# Substitutions in an antibody Fv against the MlfA carrier domain

A phenylalanine on one of the target's helices lies within reach of both chains of the starting antibody Fv. The target is the carrier domain of malformin synthetase MlfA from Aspergillus vadensis. All structures and outcomes here are computed predictions, untested by experiment.

Target: TPASELERTLLELWAATLALDAETIHGDDSFFELGGDSVSAMKLVATARDKFKLSLSVPQMFRYPTIRQLAAEFGGPA

Starting design: VH: EVQLVQSGAEVKKPGSSVKVSCKASGGTSSNPDSSWVRQAPGQGLEWMGGIFPFLGITNYAQKFQGRVTITADESTSTAYMELSSLRSEDTAVYYCARGLDPILYGIGSWGQGTLVTVSS VL: NFMLTQPHSVSESPGKTVTISCTRSSGRIGIKLLYWYQQRPGSAPTTVIYRGNNRLSGVPDRFSGSIDSSSNSASLTISGLKTEDEADYYCQSYDSLRKTAVFGGGTKLTVL

A model of the two together, with the target as the first chain:
């Protein structure tokens, strides 16, 4: 599904930004509990736009701090 | 370094409201997020709520939901905390706080505290 | 919500080292989410450690913070204890799911 594909992209972004093995990251893990902060969130947003043409925002990452939450809210209409 | 100056001590009757102000000065950034933390006599620190105007987020601890309102006036660099329906157990020192990280409620600067005494 | 559990009190002699623990009850303890505050009697709190292992400007280098992922806990370590270190110490973290701050119950440090 679109949400499934978005979750894969977010997983790659989480892993790259946090310097973690993607296999250790679960969809319900909070970006901030995995070691993220506002600086790394800003870097992630820039990478998402530059590499994946994905228009994320830092406020969205704070409102939806897990991959599953963010994918569900960002993944488009219903 | 940001300096936070709070309004003076208040004595209040049960059932009334109190509004504490917190003016920020100095430092290098207008970090609009603020938290309010209270401490009853002999007790630990208790987070009441916080406002992140940049993010459009205001959050309150469950215990204070419905009784607390936190606002900020960017033009005066002043934050406010209003607590209504006061009870004797609301007697405490109320601290305003400003973050080092504007998004995570981690505190870098503390106000001097405002004693609010609620007595019948 | 998760809880942050601290020992109620710790004591140690001047010149020695003390460690104050802060254990998170559920979810992962995140180093970037961990802060430590010092409160001397009659005073407002001050920040000593931010984001788990960084000293705020002016804090002596004998104060340090650390995280142990296996026990899901943080530690504030104070070496070379001085009588002026006698204070209450609080850890604090952020609940990213509920967007709230969570304080530990506080630890009274006595320097004997």
């Amino acid at each position: 599904t679109p949400a499934s594909e978005l979750e894969r992209t977010l997983l790659e972004l989480w892993a790259a930004t946090l310097a973690l093995d993607a296999e250790t990251i679960h969809g319900d893990d909070s970006f901030f509990e995995l070691g993220g902060d506002s600086v790394s969130a800003m870097k992630l947003v820039a990478t998402a736009r530059d590499k994946f043409k994905l228009s994320l925002s830092v406020p969205q990452m704070f409102r939806y701090p897990t991959i599953r939450q963010l994918a569900a809210e960002f993944g488009g209409p219903a | 370094e940001v300096q936070l100056v709070q309004s003076g001590a208040e004595v209040k009757k049960p059932g009334s409201s109190v509004k504490v102000s917190c003016k920020a000065s100095g430092g290098t950034s207008s970090n609009p997020d603020s938290s309010w933390v209270r401490q009853a006599p002999g007790q630990g620190l208790e987070w009441m709520g916080g406002i992140f105007p940049f993010l459009g987020i205001t959050n309150y601890a469950q215990k204070f939901q419905g009784r607390v309102t936190i606002t900020a006036d960017e033009s005066t660099s002043t934050a406010y905390m209003e607590l209504s329906s006061l009870r004797s157990e609301d007697t405490a020192v109320y601290y305003c706080a400003r973050g080092l990280d504007p998004i995570l409620y981690g505190i870098g600067s503390w106000g001097q505290g405002t004693l609010v005494t609620v007595s019948s | 919500n998760f809880m942050l559990t601290q020992p109620h009190s710790v004591s140690e002699s001047p010149g020695k080292t003390v460690t104050i623990s802060c254990t998170r009850s559920s979810g992962r303890i995140g180093i970037k989410l961990l802060y430590w505050y010092q409160q001397r009697p009659g005073s407002a709190p001050t920040t000593v450690i931010y984001r788990g292992n960084n000293r705020l400007s002016g804090v002596p280098d004998r104060f340090s913070g650390s995280i142990d992922s296996s026990s899901n806990s943080a530690s504030l370590t104070i070496s070379g204890l001085k009588t002026e270190d006698e204070a209450d110490y609080y850890c604090q973290s952020y609940d990213s799911l509920r967007k709230t701050a969570v304080f530990g119950g506080g630890t009274k440090l006595t320097v004997l």

Numbering runs sequentially along each chain, and binder residues are marked heavy or light. Each step modifies the reference, the best design so far.

## Step 1

Heavy Asp101→His / light Gly27→Arg replaces an aspartate hydrogen-bonded to target Ser38 and a glycine grazing target Glu33. The binder ends up with worse predicted binding. The variant cannot be placed reliably. Losing the hydrogen bond may matter, but neither substitution is tested alone.

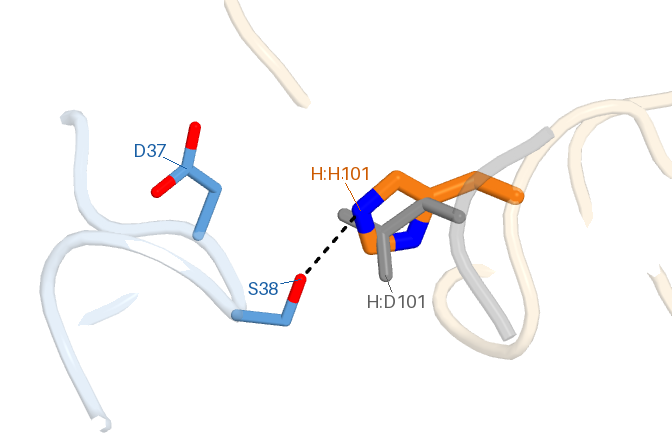
Heavy Asp101→His beside target Asp37 and Ser38, with the old side chain gray, the new one orange and target residues blue. Dashes in these pictures mark polar contacts in a single prediction; the discussion ignores those that don't recur across predictions.

## Step 2

Light Tyr94→Trp / Ser96→Arg enlarges two CDR-L3 residues, one brushing target Phe62, the other hydrogen-bonded to target Ser30. Against the reference, predicted binding is judged far worse. No dependable pose emerges. Arginine may not fit the serine's small polar site, though tryptophan could also be responsible.

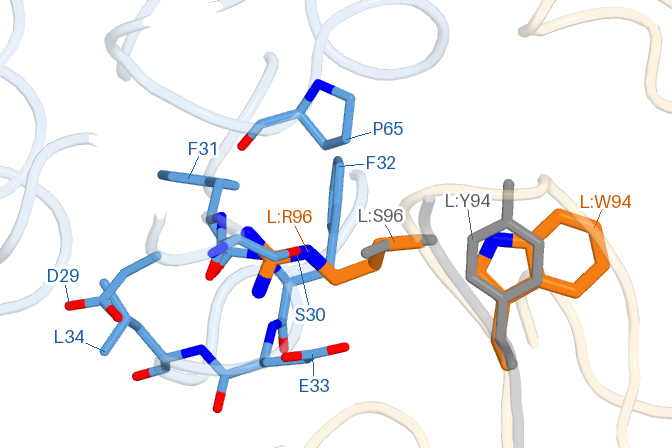
Light Tyr94→Trp / Ser96→Arg laid onto the earlier pose, near target Ser30, Phe32 and Pro65.

## Step 3

Heavy Leu55→Ile / Ile57→Phe alters CDR-H2, where the leucine rests on target Pro59 and the isoleucine has no lasting contact. The modelled interface binds better, and this variant becomes the reference. Heavy Ile55 keeps the proline contact, and both new residues meet target Phe62. Fuller burial of that ring probably helps, though the credit cannot be divided.

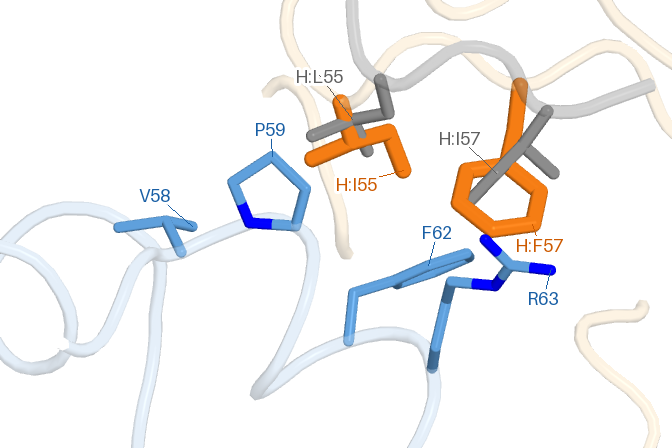
Heavy Leu55→Ile / Ile57→Phe with target Val58, Pro59, Phe62 and Arg63.

## Step 4

Heavy Phe57→Pro / light Gly30→Ala changes a ring lying against target Phe62 and a glycine skimming target Glu33. With both present, the binder's hold is expected to loosen. Alanine leans on the glutamate, but proline makes no steady contact, and heavy Ile55 leaves target Pro59. The thinner hydrophobic cover is a plausible cause.

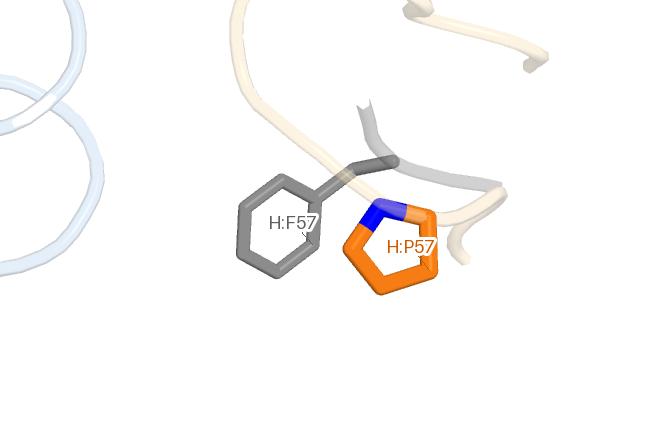
Heavy Phe57→Pro, with the old binder laid onto the new pose and no target residue near enough to draw.

## Step 5

Heavy Pro102→Arg replaces a CDR-H3 proline seated against target Ser38. With arginine in place, the binder is predicted to underperform the reference. Arginine only grazes target Ser38 and Val39, heavy Asp101 loses its hydrogen bond to that serine's backbone, and heavy Ile55 leaves target Pro59. Proline's rigidity may keep the loop aligned.

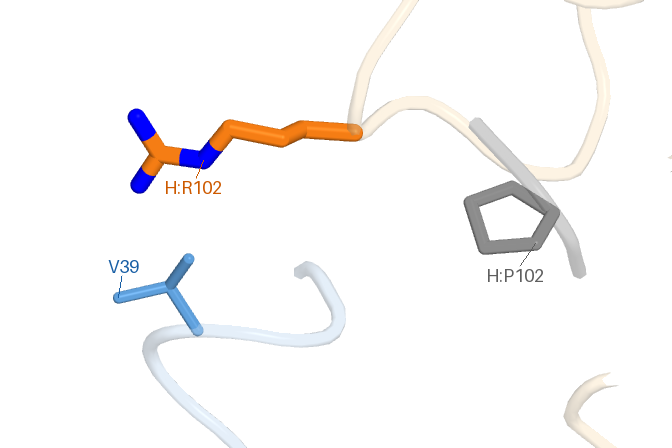
Heavy Pro102→Arg near target Val39, with the old binder laid onto the new pose.

## Step 6

Heavy Phe57→Leu / light Leu33→Asp changes a ring touching target Phe62 and a leucine covering target Phe32 and Glu33. Modelled binding ends up worse. Heavy Leu57 keeps its partner, while light Asp33 retains only target Glu33. Trading a hydrophobic contact for neighbouring negative charges is a likely cost, though the smaller heavy residue may contribute.

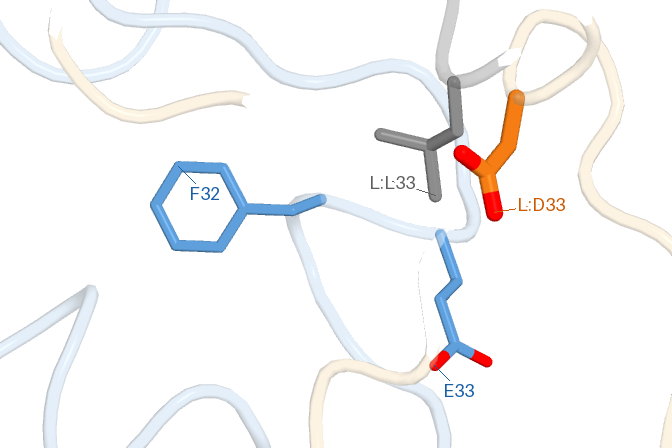
Light Leu33→Asp beside target Phe32 and Glu33.

## Step 7

Light Arg28→Tyr replaces an arginine salt-bridged to target Asp29. Predicted binding is judged about equal to that of the reference, which stays unchanged. Tyrosine lies against target Glu33 and Leu34 and makes a backbone hydrogen bond with the glutamate, perhaps offsetting the lost bridge.

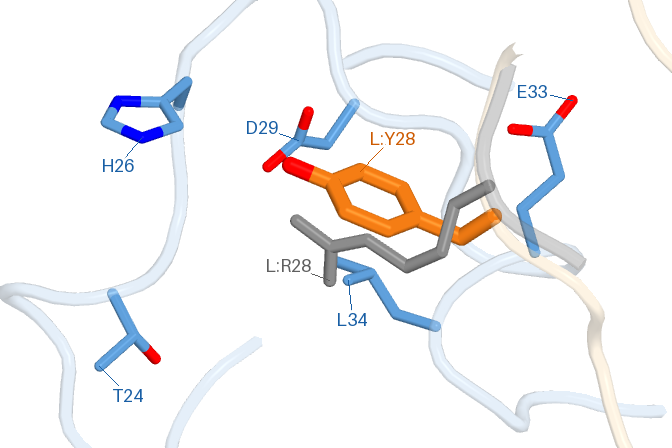
Light Arg28→Tyr near target Asp29, Glu33 and Leu34.

## Step 8

Light Lys99→Asn shortens a residue that runs along target Phe62 and Arg63 and hydrogen-bonds to the latter's backbone. The computed interface binds far worse. Asparagine retains only the phenylalanine contact, probably lacking the reach for the backbone bond.

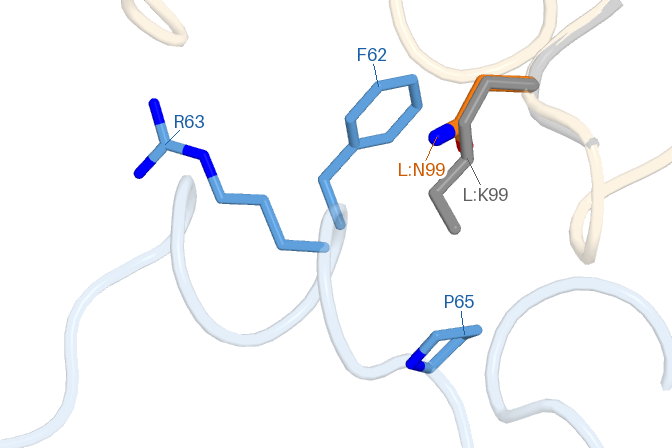
Light Lys99→Asn with target Phe62, Arg63 and Pro65.

## Step 9

Light Gly30→Ser adds a small side chain where glycine scarcely meets target Glu33. With serine present, the hold is predicted to tighten, and the substitution is carried forward. Serine nestles against the glutamate and hydrogen-bonds to its backbone, plausibly anchoring CDR-L1 with little added bulk.

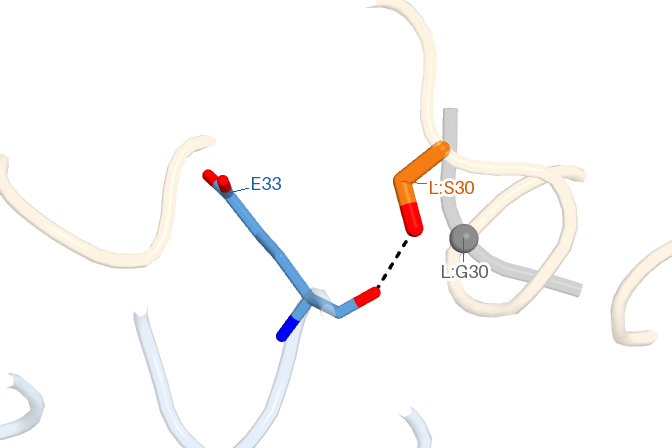
Light Gly30→Ser beside target Glu33.

## Step 10

Light Lys99→Phe revisits the lysine spanning target Phe62 and Arg63. With phenylalanine in place, the binder is predicted to fall far short of the reference. Its placement is too uncertain to give contacts. The ring cannot donate lysine's hydrogen bond, so both replacements suggest a need for length and a polar tip together.

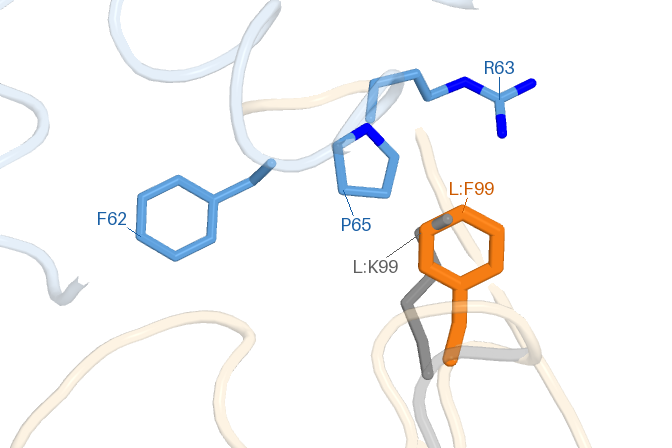
Light Lys99→Phe with target Phe62, Arg63 and Pro65.

## Step 11

Light Leu97→Ser trims a residue in faint contact with target Pro65, Thr66 and Gln69. Predicted binding ends up worse. Serine has no stable partner, and other contacts disappear: heavy Phe52 with target Phe62, light Arg51's salt bridge with target Asp37, and light Ser96's hydrogen bond with target Ser30. The leucine may steady the binder's orientation.

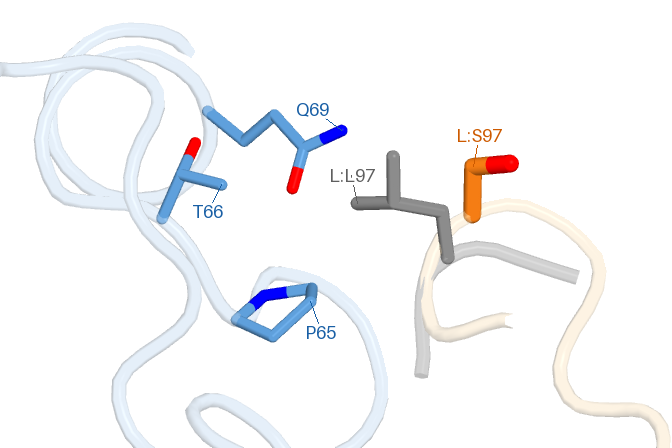
Light Leu97→Ser near target Pro65, Thr66 and Gln69.

## Step 12

Heavy Phe54→Leu replaces a ring that just reaches target Val58. Against the reference, computed binding is judged worse. Leucine makes no lasting contact, and light Arg51 loses a hydrogen bond to the backbone of target Gly36. These small changes do not clearly explain the result.

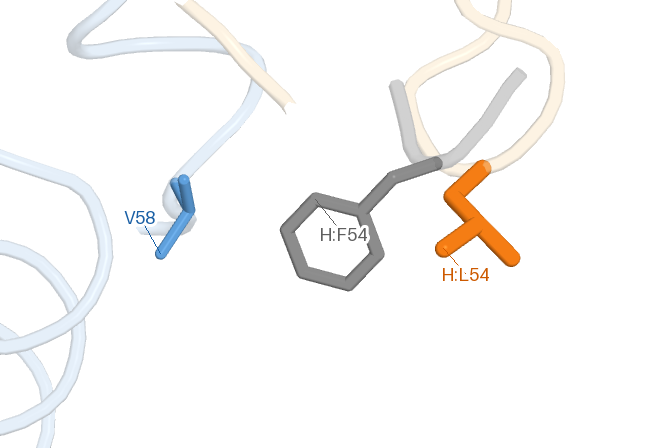
Heavy Phe54→Leu beside target Val58.

## Step 13

Heavy Leu104→Lys puts a charge where leucine presses against target Phe32 and Asp37. The modelled interface binds far worse. No reliable pose is found. Despite the nearby aspartate, this site probably needs a nonpolar side chain, since burying a charge is costly.

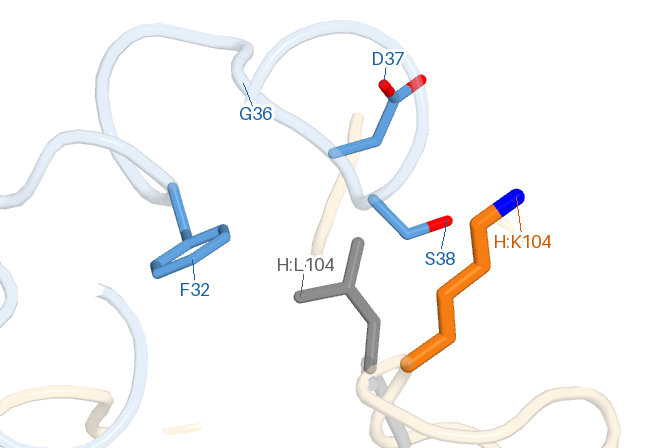
Heavy Leu104→Lys with target Phe32, Gly36, Asp37 and Ser38.

## Step 14

Heavy Ile55→Lys changes a residue covering target Pro59 and Phe62. With lysine present, the hold is expected to loosen greatly. Lysine keeps only the phenylalanine contact, and losses extend to light Arg28's salt bridge with target Asp29. A charged tip seems ill suited to a patch that accepts leucine and isoleucine.

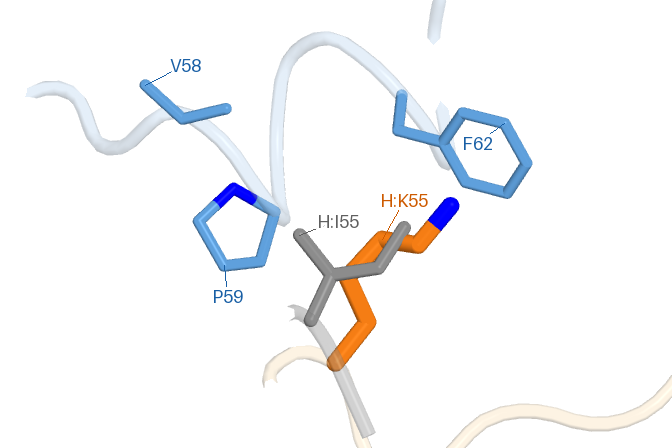
Heavy Ile55→Lys near target Val58, Pro59 and Phe62.

## Step 15

Light Lys32→Phe replaces a lysine resting on target Gly35. With phenylalanine in place, the binder is predicted to outperform the reference and takes over that role. The ring covers target Leu34 and Gly35, and heavy Ile103 gains target Val58. This packing apparently outweighs light Arg51's lost bonds to target Gly36 and Asp37.

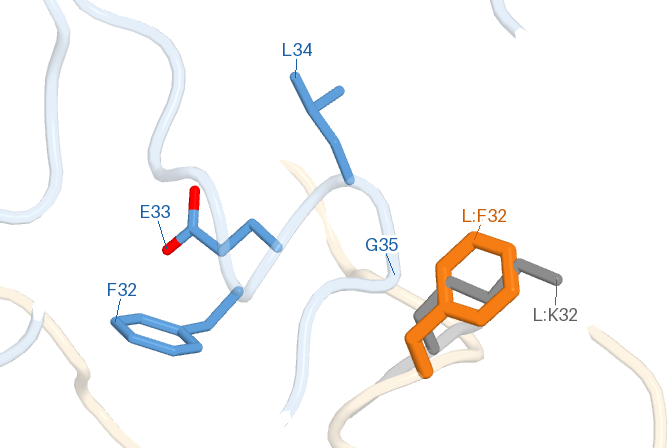
Light Lys32→Phe with target Phe32, Glu33, Leu34 and Gly35.

## Step 16

Heavy Pro102→Arg recurs on the new reference, where proline still abuts target Ser38. Predicted binding ends up far worse. Arginine finds no steady partner, heavy Asp101 again loses its bond to the serine's backbone, and heavy Phe52 leaves target Phe62 as heavy Tyr105 reaches it. This again suggests that proline shapes the loop.

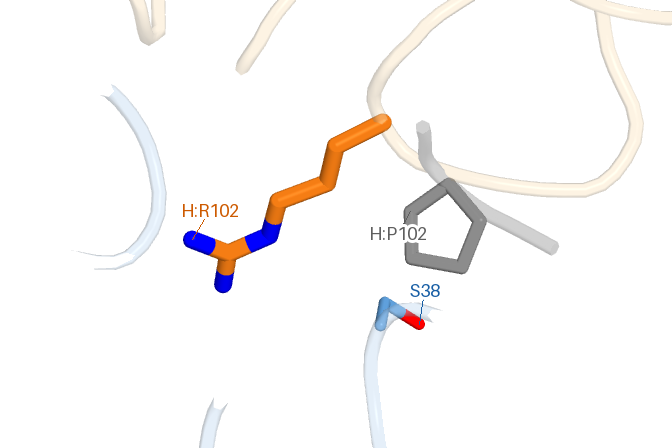
Heavy Pro102→Arg beside target Ser38.

## The final design

The best design comes from step 15 and carries heavy Leu55→Ile / Ile57→Phe and light Gly30→Ser / Lys32→Phe. It is predicted to bind far better than the start, with moderate confidence in the modelled interface.

Final design: VH: EVQLVQSGAEVKKPGSSVKVSCKASGGTSSNPDSSWVRQAPGQGLEWMGGIFPFIGFTNYAQKFQGRVTITADESTSTAYMELSSLRSEDTAVYYCARGLDPILYGIGSWGQGTLVTVSS VL: NFMLTQPHSVSESPGKTVTISCTRSSGRISIFLLYWYQQRPGSAPTTVIYRGNNRLSGVPDRFSGSIDSSSNSASLTISGLKTEDEADYYCQSYDSLRKTAVFGGGTKLTVL

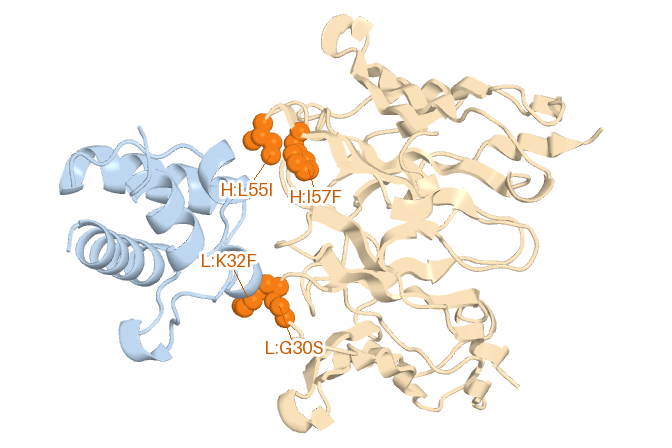
The final complex, with the target pale blue, the binder pale orange and side chains that differ from the start as orange spheres.

## What this target wants

The predictions favor hydrophobic cover around two target phenylalanines. Target Phe62 takes aromatics at heavy 52 and 57 and an aliphatic residue at heavy 55, while target Phe32 takes heavy Ile103, heavy Leu104 and light Leu33. Nearby, target Leu34 and Gly35 suit a ring at light 32.

The favored polar contacts often reach the target's backbone: light Lys99 to target Arg63, light Ser30 to target Glu33, and heavy Asp101 to target Ser38, apparently supported by heavy Pro102. Light Ser96 adds a hydrogen bond to target Ser30.

The predictions disfavor lysine at heavy 55 or 104, arginine at heavy 102, and asparagine or phenylalanine at light 99. They also argue against shrinking heavy Phe54 or light Leu97, however marginal their contacts look.